Engineer: The target is ferrous iron transport protein A from Rhodothermaceae bacterium, possibly one domain of it.
Target sequence: MVPSPLTSFCDGCTLKICSVYGCAQDRLRDVGIREGAHVEMLKNSDELIVRIESCRIGLRRDMAADVLAVPVSP
The parent is an antibody Fv with a heavy chain (HC) and a light chain (LC), each numbered sequentially: VH: DVQLQESGPSLVKPSQTLSLTCSVTGDSITSNWYSWIRKFPGNRLEYMGYVDPDGDTYYNPSLKSRISITRDTSKNQYYLDLNSVTTEDTATYYCANGIGDYWGQGTLVTVSA VL: DIVLTQSPATLSVTPGNSVSLSCRASQSVDNLLHWYQQKSHESPRLLIKFATRLESGIPSRFSGSGSGTDFTLSINSVETEDFGMYFCQQTIPTGSTFGGGTKLEIK

Modelled complex:
């Protein structure tokens, strides 16, 4: 699967971050949304909520659209 | 700035394996996905596949099981192996990262008897 | 596979004039479409990502528009360094493909 924006994934998906673009990319990396990180999609609606390890991170859709990921295979 | 450089033989005989190396400087190959793309005579581009930050791969289905992409993180290099080549595999081969933020210079590989 | 059809195949223009290059997808690719320039003997250079987002370092005379199946790259007031090949690429989850290219040439 080619890496796709975070906004493309369903709740409950476990994802691997492949690229981070956009003007907020440094802030995203600082909170753990960085290339190679594994995140869980908790809620994909008007705002995205992802889990990174034990932390929940809220993202605006425009910021999440600049983050490319692939599903992690079980 | 990230720099990519392809290396390998420029001539390969049919039925052999085409093997190329991409050397990456300025970033770790574990910090993005890294791709192989080729350009045929006549300006047609084909996306071949990638290796991701964990070392997992994606391959274009049109290349079936002929393609293998591997890496050596200690050398910061990743590799293309294309098995059982024919003259139709003659192309300029590029390595690139991400959506195509940085590309190598490309290397022409000719498949000829 | 998703086919990207670029038109025209060749576009002749006098520097200073504006042009538009078309890329049409055989099915929706949302905004997952990217534009590249490739000059003779050079590697492709990313111009526009996600249909409309200008890559850093690319002159503002380049712009992208469209979504779904119809996409346009616009060059306002073409300069001599703009001549070369232009390719579109789609990156939807099922796989990536490129268009056949548009050659932008003088005259």
């Amino acid at each position: 699967m080619v890496p796709s924006p975070l906004t493309s994934f369903c709740d409950g998906c476990t994802l691997k971050i492949c690229s981070v673009y956009g003007c907020a990319q440094d802030r995203l990396r600082d909170v753990g949304i960085r290339e190679g990180a594994h995140v869980e999609m908790l809620k994909n609606s008007d705002e995205l909520i992802v889990r990174i390890e034990s932390c929940r991170i809220g993202l605006r859709r425009d910021m999440a659209a600049d983050v490319l990921a692939v599903p992690v295979s079980p | 700035d990230v720099q990519l450089q392809e290396s390998g033989p420029s001539l390969v005989k049919p039925s052999q394996t085409l093997s190329l190396t991409c050397s990456v400087t300025g970033d770790s190959i574990t910090s993005n996905w890294y791709s192989w793309i080729r350009k045929f005579p006549g300006n047609r581009l084909e996306y071949m596949g990638y290796v991701d930050p964990d070392g997992d791969t994606y391959y274009n289905p049109s290349l079936k099981s002929r393609i293998s992409i591997t890496r050596d993180t200690s050398k910061n290099q990743y590799y293309l192996d294309l098995n059982s080549v024919t003259t139709e595999d003659t192309a300029t081969y590029y390595c690139a990262n991400g959506i195509g933020d940085y590309w190598g210079q490309g290397t022409l590989v000719t498949v000829s008897a | 596979d998703i086919v990207l059809t670029q038109s025209p195949a060749t576009l002749s223009v006098t520097p200073g004039n504006s042009v538009s290059l078309s890329c049409r997808a055989s099915q929706s690719v949302d905004n997952l479409l990217h534009w590249y320039q490739q000059k003779s003997h050079e590697s492709p250079r990313l111009l526009i990502k996600f249909a409309t987002r200008l890559e850093s370092g690319i002159p503002s005379r380049f712009s992208g528009s469209g979504s779904g199946t119809d996409f346009t790259l616009s060059i306002n007031s073409v300069e001599t360094e703009d001549f070369g090949m232009y390719f579109c690429q789609q990156t939807i989850p099922t796989g990536s493909t490129f268009g056949g290219g548009t050659k932008l040439e003088i005259k």

Analyst: Every structure and outcome here is computed, not measured, so each effect on binding should be read as a prediction.

Engineer: The first candidate carries LC Phe50Leu, in CDR-L2. How does it compare with the parent?

Analyst: It is expected to be a weaker binder, so the parent stays. In the parent, Phe50 rests against the target's Leu68. With Leu50 the model finds no dependable placement, so there are no new contacts to read. Losing the flat aromatic ring may matter, but that is an inference.

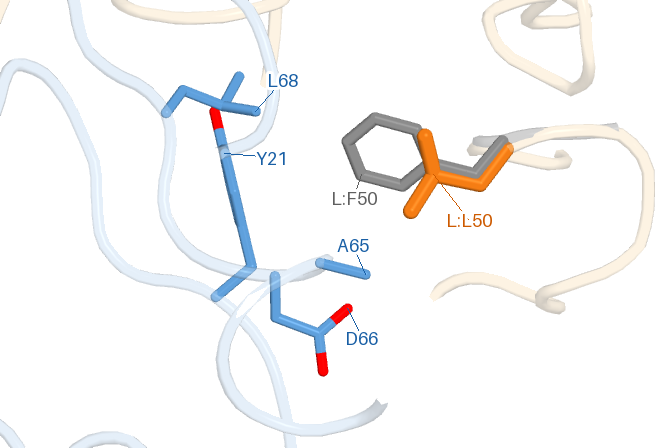
Close-up of LC Phe50Leu laid onto the earlier design's pose, with the old side chain in gray, the new one in orange and the target's Tyr21, Ala65, Asp66 and Leu68 in blue. In every panel, a dashed line is a polar contact in that particular model; a bond that most other predictions lack is treated as absent in the text.

Engineer: What if the ring is kept and a hydroxyl added, as in LC Phe50Tyr?

Analyst: This edit is also predicted to diminish binding, and the parent is unchanged. Again the contact with the target's Leu68 cannot be traced into the new model, because its pose is unreliable. Tyr50 is still aromatic, so the likelier problem is a polar group added where the neighbor is greasy.

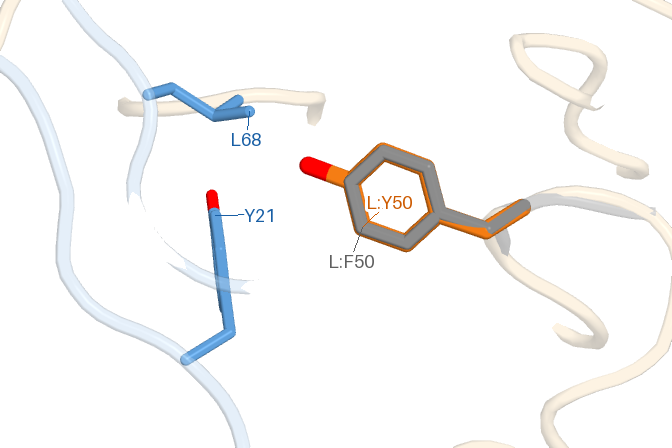
Close-up of LC Phe50Tyr laid onto the earlier design's pose, with the target's Tyr21 and Leu68.

Engineer: The next candidate makes the reverse change on the other chain: HC Tyr50Phe, in CDR-H2. Does removing a hydroxyl help or hurt there?

Analyst: It is predicted to boost binding, and this candidate becomes the parent. Tyr50 had used its side chain to hydrogen-bond the backbone of the target's Met1, while packing on Met1 and Pro3. Phe50 gives up that bond but now packs on Met1, Val2, Pro3 and Val70. The gain comes despite other losses: HC Asn32 no longer bonds to the target's Ser19, and LC Pro93 loses a backbone-to-backbone bond with Val2. A purely apolar ring probably suits this apolar patch better.

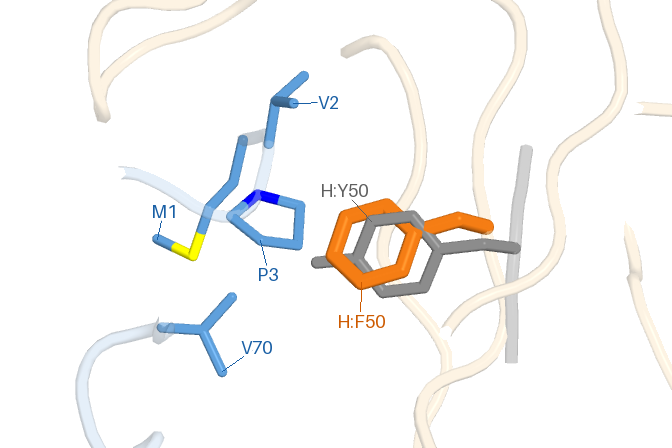
Close-up of HC Tyr50Phe with the target's Met1, Val2, Pro3 and Val70.

Engineer: Staying in CDR-H2, consider HC Asp52Thr, which swaps an acid for a small neutral residue.

Analyst: That candidate is expected to be a stronger binder, and it takes over as the parent. Asp52 had formed a salt bridge with the target's Lys16. Thr52 has no charge to offer, but it packs on Lys16 and Cys18, and the LC Pro93 backbone bond with Val2 returns. HC Asp54 and Asp56 still pair with Lys16, so a third acid was perhaps surplus, its negative charge crowding the other two.

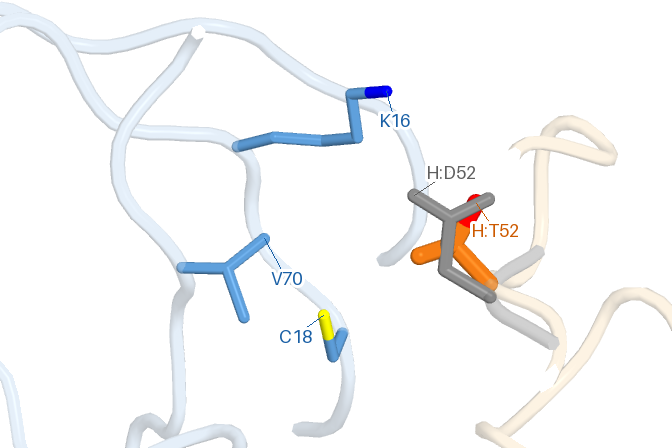
Close-up of HC Asp52Thr with the target's Lys16, Cys18 and Val70.

Engineer: The parent has changed twice since LC Phe50Leu was first considered. How does the same edit fare in the new background?

Analyst: It still looks like a weaker binder by prediction, and the parent stands. This time the pose can be read. Phe50 now touches the target's Pro5 as well as Leu68; Leu50 keeps Pro5 and loses Leu68. The smaller side chain plausibly covers less of this apolar surface.

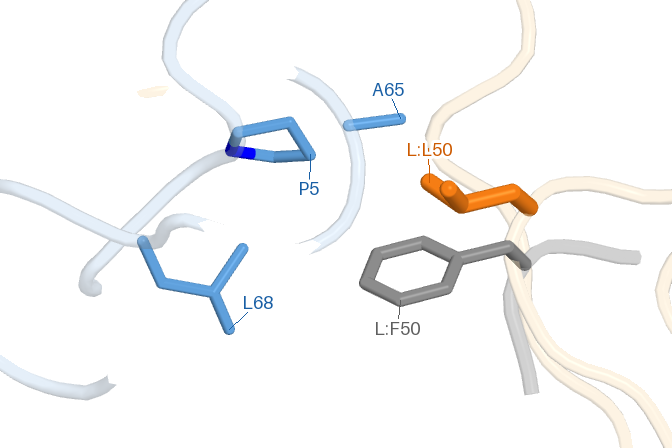
Close-up of LC Phe50Leu with the target's Pro5, Ala65 and Leu68.

Engineer: And LC Phe50Met, which is longer and more flexible than leucine?

Analyst: Binding is predicted to be about the same, so the edit is not carried forward. Met50 keeps Pro5 and loses Leu68, exactly as Leu50 did, yet without the penalty. The lost Leu68 contact therefore cannot by itself explain the leucine result. Methionine's greater length may compensate, though the contacts don't show how.

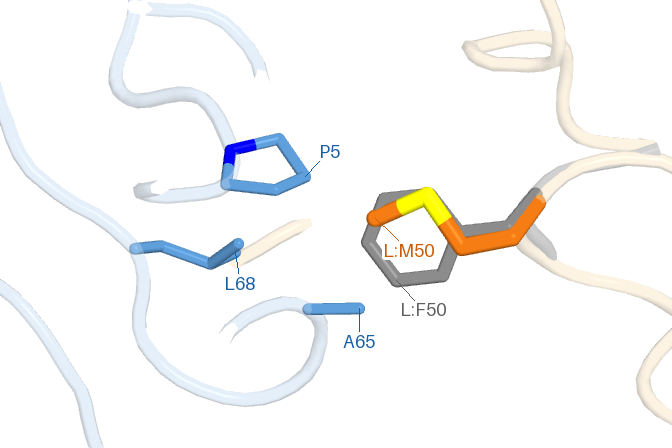
Close-up of LC Phe50Met with the target's Pro5, Ala65 and Leu68.

Engineer: Now a charged position in the same loop: LC Arg53Tyr.

Analyst: This one is predicted to diminish binding, and the parent remains. Arg53 forms a salt bridge with the target's Asp66, while Tyr53 finds no lasting partner on the target. The LC Pro93 backbone bond with Val2 disappears too. The simplest reading is that a neutral side chain cannot replace the positive charge facing an acid.

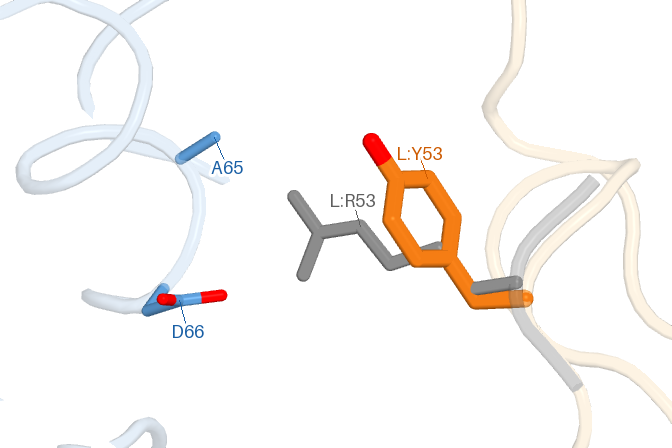
Close-up of LC Arg53Tyr with the target's Ala65 and Asp66.

Engineer: Moving to CDR-H3, what does HC Gly98Phe do, putting a large ring where there was no side chain?

Analyst: It is expected to be a much weaker binder, and the parent is kept. Gly98 makes only marginal contact with the target's Tyr21, so little direct interaction was at stake. With Phe98 the model no longer settles on a trustworthy arrangement. The likely cause is bulk in a spot with little room for it.

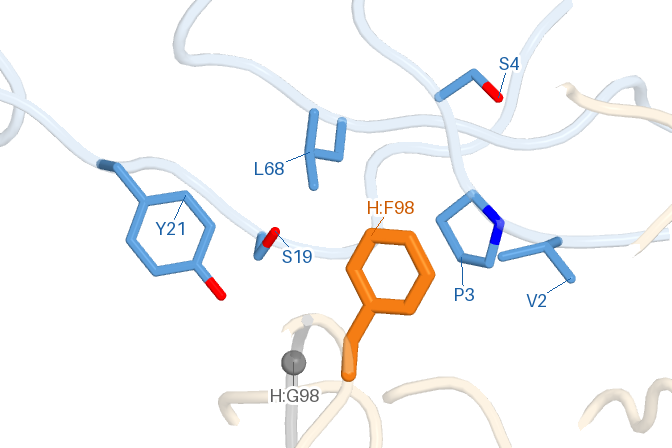
Close-up of HC Gly98Phe laid onto the earlier design's pose, with the target's Val2, Pro3, Ser4, Ser19, Tyr21 and Leu68.

Engineer: One CDR-H2 acid has already been replaced. What happens with HC Asp54Gly?

Analyst: A large loss is predicted, so the parent holds. Asp54 packs on the target's Lys16 and forms a salt bridge with it. Glycine has neither the charge nor a side chain to pack, and the complex is no longer modelled with confidence. Unlike Asp52, this acid does not appear to be expendable, even with Asp56 nearby.

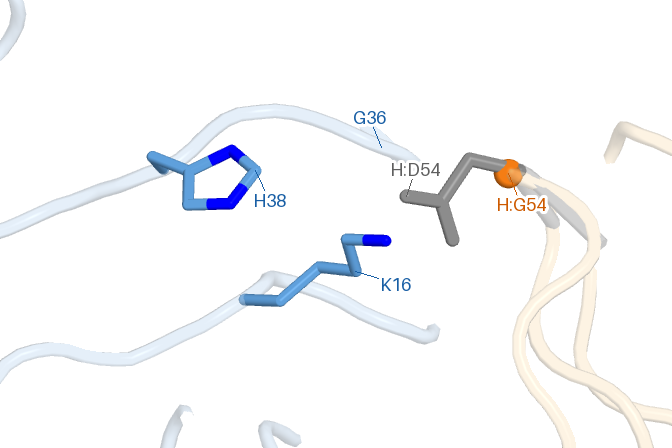
Close-up of HC Asp54Gly with the target's Lys16, Gly36 and His38.

Engineer: Back to LC position 53, with an aliphatic side chain instead: Arg53Ile.

Analyst: The candidate is predicted to bind less well than the parent, which stays in place. As with tyrosine, the salt bridge to the target's Asp66 is gone and the new side chain has no stable contact. HC Asp101 also stops packing on the target's Tyr21. Two quite different neutral residues fail here, which supports the idea that the charge is what counts.

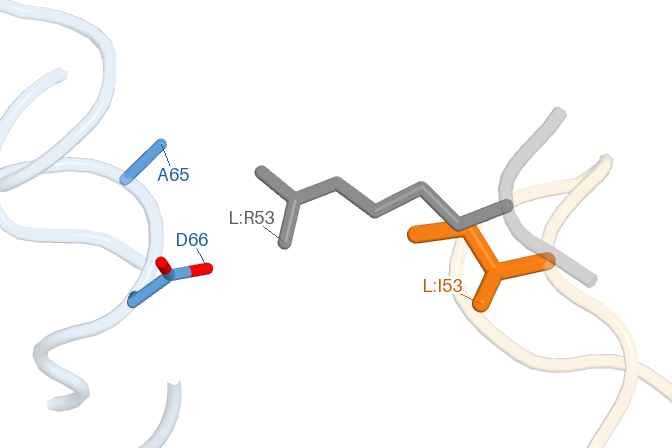
Close-up of LC Arg53Ile with the target's Ala65 and Asp66.

Engineer: HC Trp33Tyr, in CDR-H1, trades one aromatic for a smaller one. Which way does it go?

Analyst: It is predicted to boost binding, and this candidate is the new parent. Trp33 packed on the target's Pro3, Cys18, Ser19 and Leu68. Tyr33 drops Leu68 but keeps the other three, and its backbone now bonds to the backbone of Cys18. HC Asn32 also regains its hydrogen bond to Ser19. A smaller ring may let the loop sit closer to the target strand.

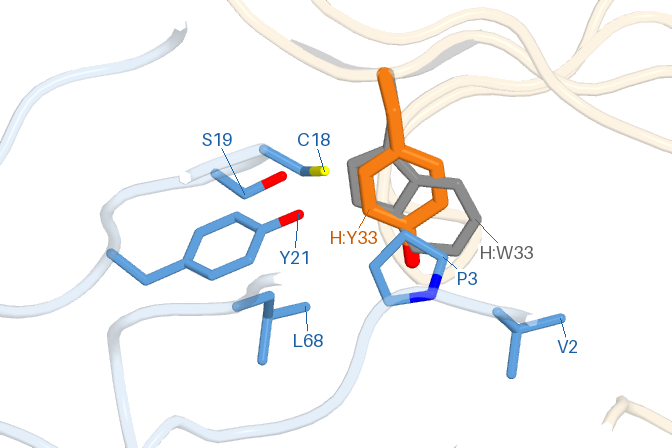
Close-up of HC Trp33Tyr with the target's Val2, Pro3, Cys18, Ser19, Tyr21 and Leu68.

Engineer: In CDR-L3, the next edit is LC Thr94Tyr.

Analyst: It is expected to be a weaker binder, leaving the parent as it was. Thr94 bonds backbone to backbone with the target's Met1, and Tyr94 retains that bond. What changes is next door: LC Pro93 loses its packing on Phe9. The larger side chain may be displacing its neighbor.

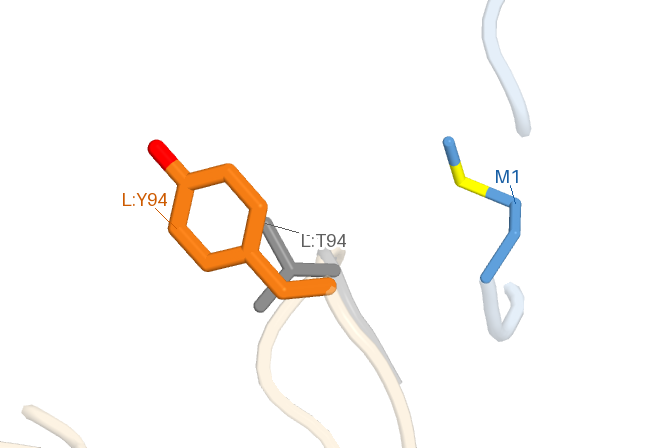
Close-up of LC Thr94Tyr with the target's Met1.

Engineer: Would a smaller, apolar replacement, LC Thr94Ile, behave differently?

Analyst: No real change in binding is predicted, and the parent is retained. Curiously, Ile94 loses the backbone bond to Met1 and is left with only a glancing contact. That bond alone therefore seems to carry little weight, and the contacts do not show what offsets its loss.

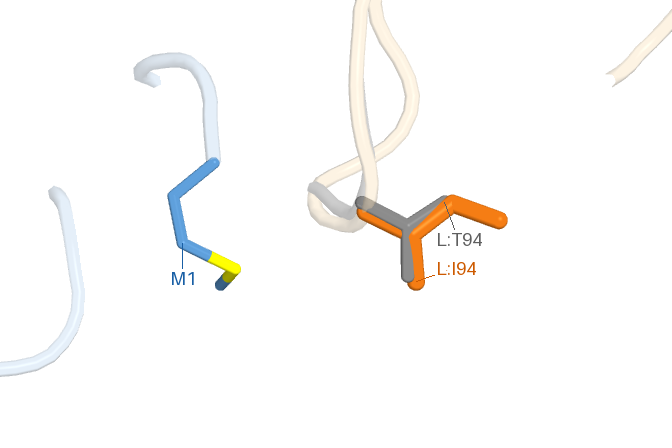
Close-up of LC Thr94Ile with the target's Met1.

Engineer: HC position 98 again, this time with an aliphatic side chain: Gly98Leu.

Analyst: Binding is predicted to fall sharply, so the parent is unchanged. Gly98 lies at the edge of contact with the target's Ser19 and Tyr21, and with Leu98 no reliable pose emerges. Since leucine and phenylalanine differ in shape but both add bulk, size looks like the shared problem.

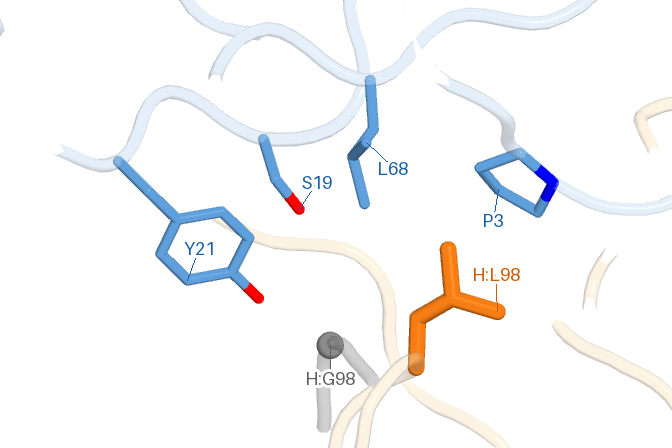
Close-up of HC Gly98Leu laid onto the earlier design's pose, with the target's Pro3, Ser19, Tyr21 and Leu68.

Engineer: HC Pro53Lys brings a positive charge into CDR-H2, and the target has Glu35 in that area. Does that pay off?

Analyst: Not by prediction: the candidate is expected to be a far weaker binder, and the parent carries on. Pro53 packs on the target's Cys18 and Glu35. Lys53 could in principle attract Glu35, but no credible pose shows it doing so. The target's own Lys16 is also bound by this loop, so an added positive charge may be repelled.

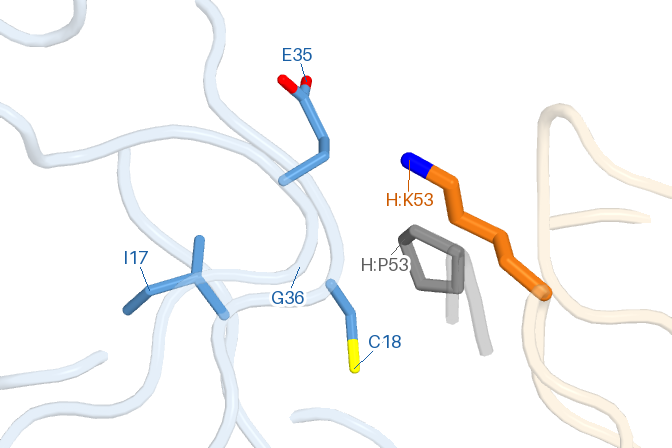
Close-up of HC Pro53Lys with the target's Ile17, Cys18, Glu35 and Gly36.

Engineer: With tyrosine now at HC position 33, what does cutting it down to serine do, as Tyr33Ser?

Analyst: It is predicted to diminish binding severely, and the parent stays. Tyr33 packs on the target's Pro3, Cys18 and Ser19 and makes the backbone bond with Cys18. With Ser33, the model loses its grip on how the chains fit together. Serine keeps a hydroxyl but has no ring, so the missing aromatic surface is the probable cause.

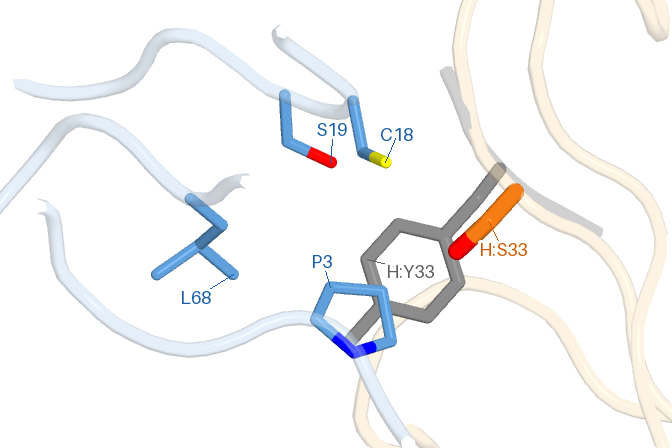
Close-up of HC Tyr33Ser with the target's Pro3, Cys18, Ser19 and Leu68.

Engineer: HC Ile99Trp, in CDR-H3, enlarges a side chain that is already apolar.

Analyst: A much weaker binder is expected, and the parent is not replaced. Trp99 still packs on the target's Tyr21 and Leu68, as Ile99 did. However, the residue's backbone bond to Tyr21 is lost, and so is the bond from HC Tyr58's side chain to the backbone of Pro71. The bulk of tryptophan probably shifts the loop enough to cost these bonds.

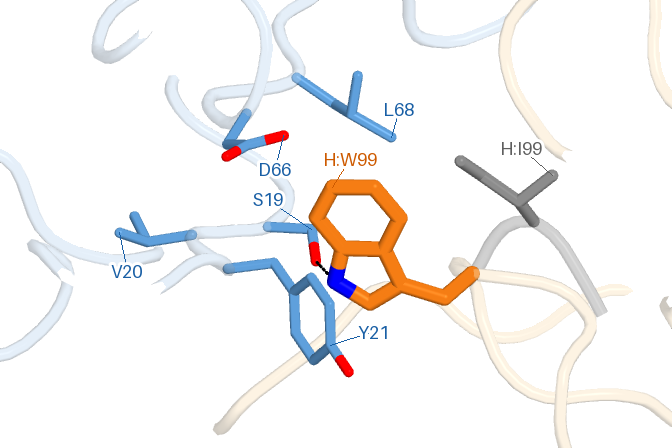
Close-up of HC Ile99Trp with the target's Ser19, Val20, Tyr21, Asp66 and Leu68.

Engineer: And LC Leu32Ala, in CDR-L1?

Analyst: It is predicted to be a weaker binder, so the parent is kept. Leu32 packs on the target's Pro5, and Ala32 is left without a steady contact. Alanine is probably too small to fill the space.

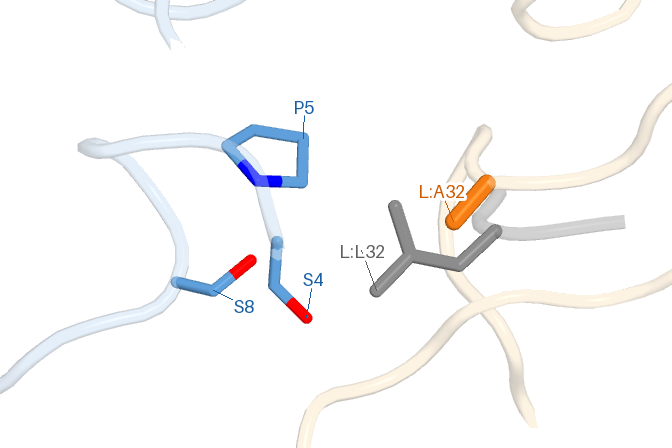
Close-up of LC Leu32Ala with the target's Ser4, Pro5 and Ser8.

Engineer: Which design comes out best overall, then?

Analyst: The parent carrying HC Trp33Tyr/Tyr50Phe/Asp52Thr, which is expected to be a far stronger binder than the starting antibody.
Best design: VH: DVQLQESGPSLVKPSQTLSLTCSVTGDSITSNYYSWIRKFPGNRLEYMGFVTPDGDTYYNPSLKSRISITRDTSKNQYYLDLNSVTTEDTATYYCANGIGDYWGQGTLVTVSA VL: DIVLTQSPATLSVTPGNSVSLSCRASQSVDNLLHWYQQKSHESPRLLIKFATRLESGIPSRFSGSGSGTDFTLSINSVETEDFGMYFCQQTIPTGSTFGGGTKLEIK

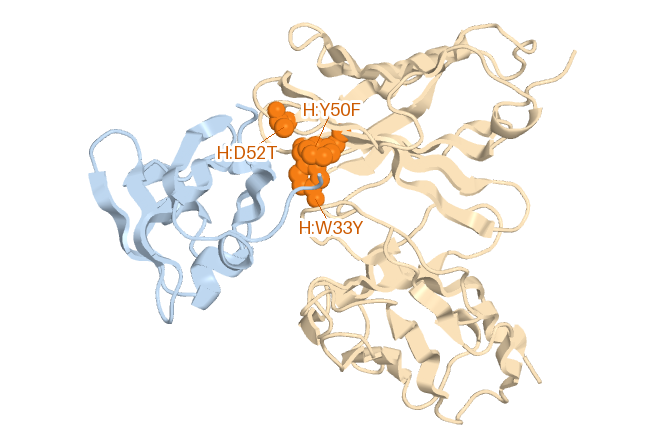
The whole final complex, with the target in pale blue, the binder in pale orange, and the side chains that differ from the start as orange spheres.

Engineer: What does this target want from a binder?

Analyst: The predictions favor a heavy chain that matches an apolar patch beside a single positive charge. HC position 50 favors phenylalanine over tyrosine against Met1, Val2, Pro3 and Val70. Position 33 needs an aromatic, with tyrosine preferred to tryptophan and serine far worse.

For the target's Lys16, keep the acid at HC 54. Asp56 also pairs with it but was never varied, while position 52 does better with threonine than with a third acid. Between them, proline at 53 is strongly preferred to lysine.

In CDR-H3, leave glycine at 98, where both larger residues fail badly, and isoleucine at 99, where tryptophan keeps the packing but is still much worse. Asp101 bonds to the target's Tyr21, though no edit tests it.

The light chain plays a supporting part. Arg53 should stay positive to meet Asp66, and Leu32 should stay large enough to reach Pro5. Position 50 suits phenylalanine or methionine better than leucine; tyrosine also looks poor there, though it was only compared in the starting background. Position 94 accepts threonine or isoleucine but not tyrosine.

Overall, avoid bulk in CDR-H3, the loss of paired charges at HC 54 and LC 53, and the assumption that every extra salt bridge or hydrogen bond helps: two of the three improvements gave one up.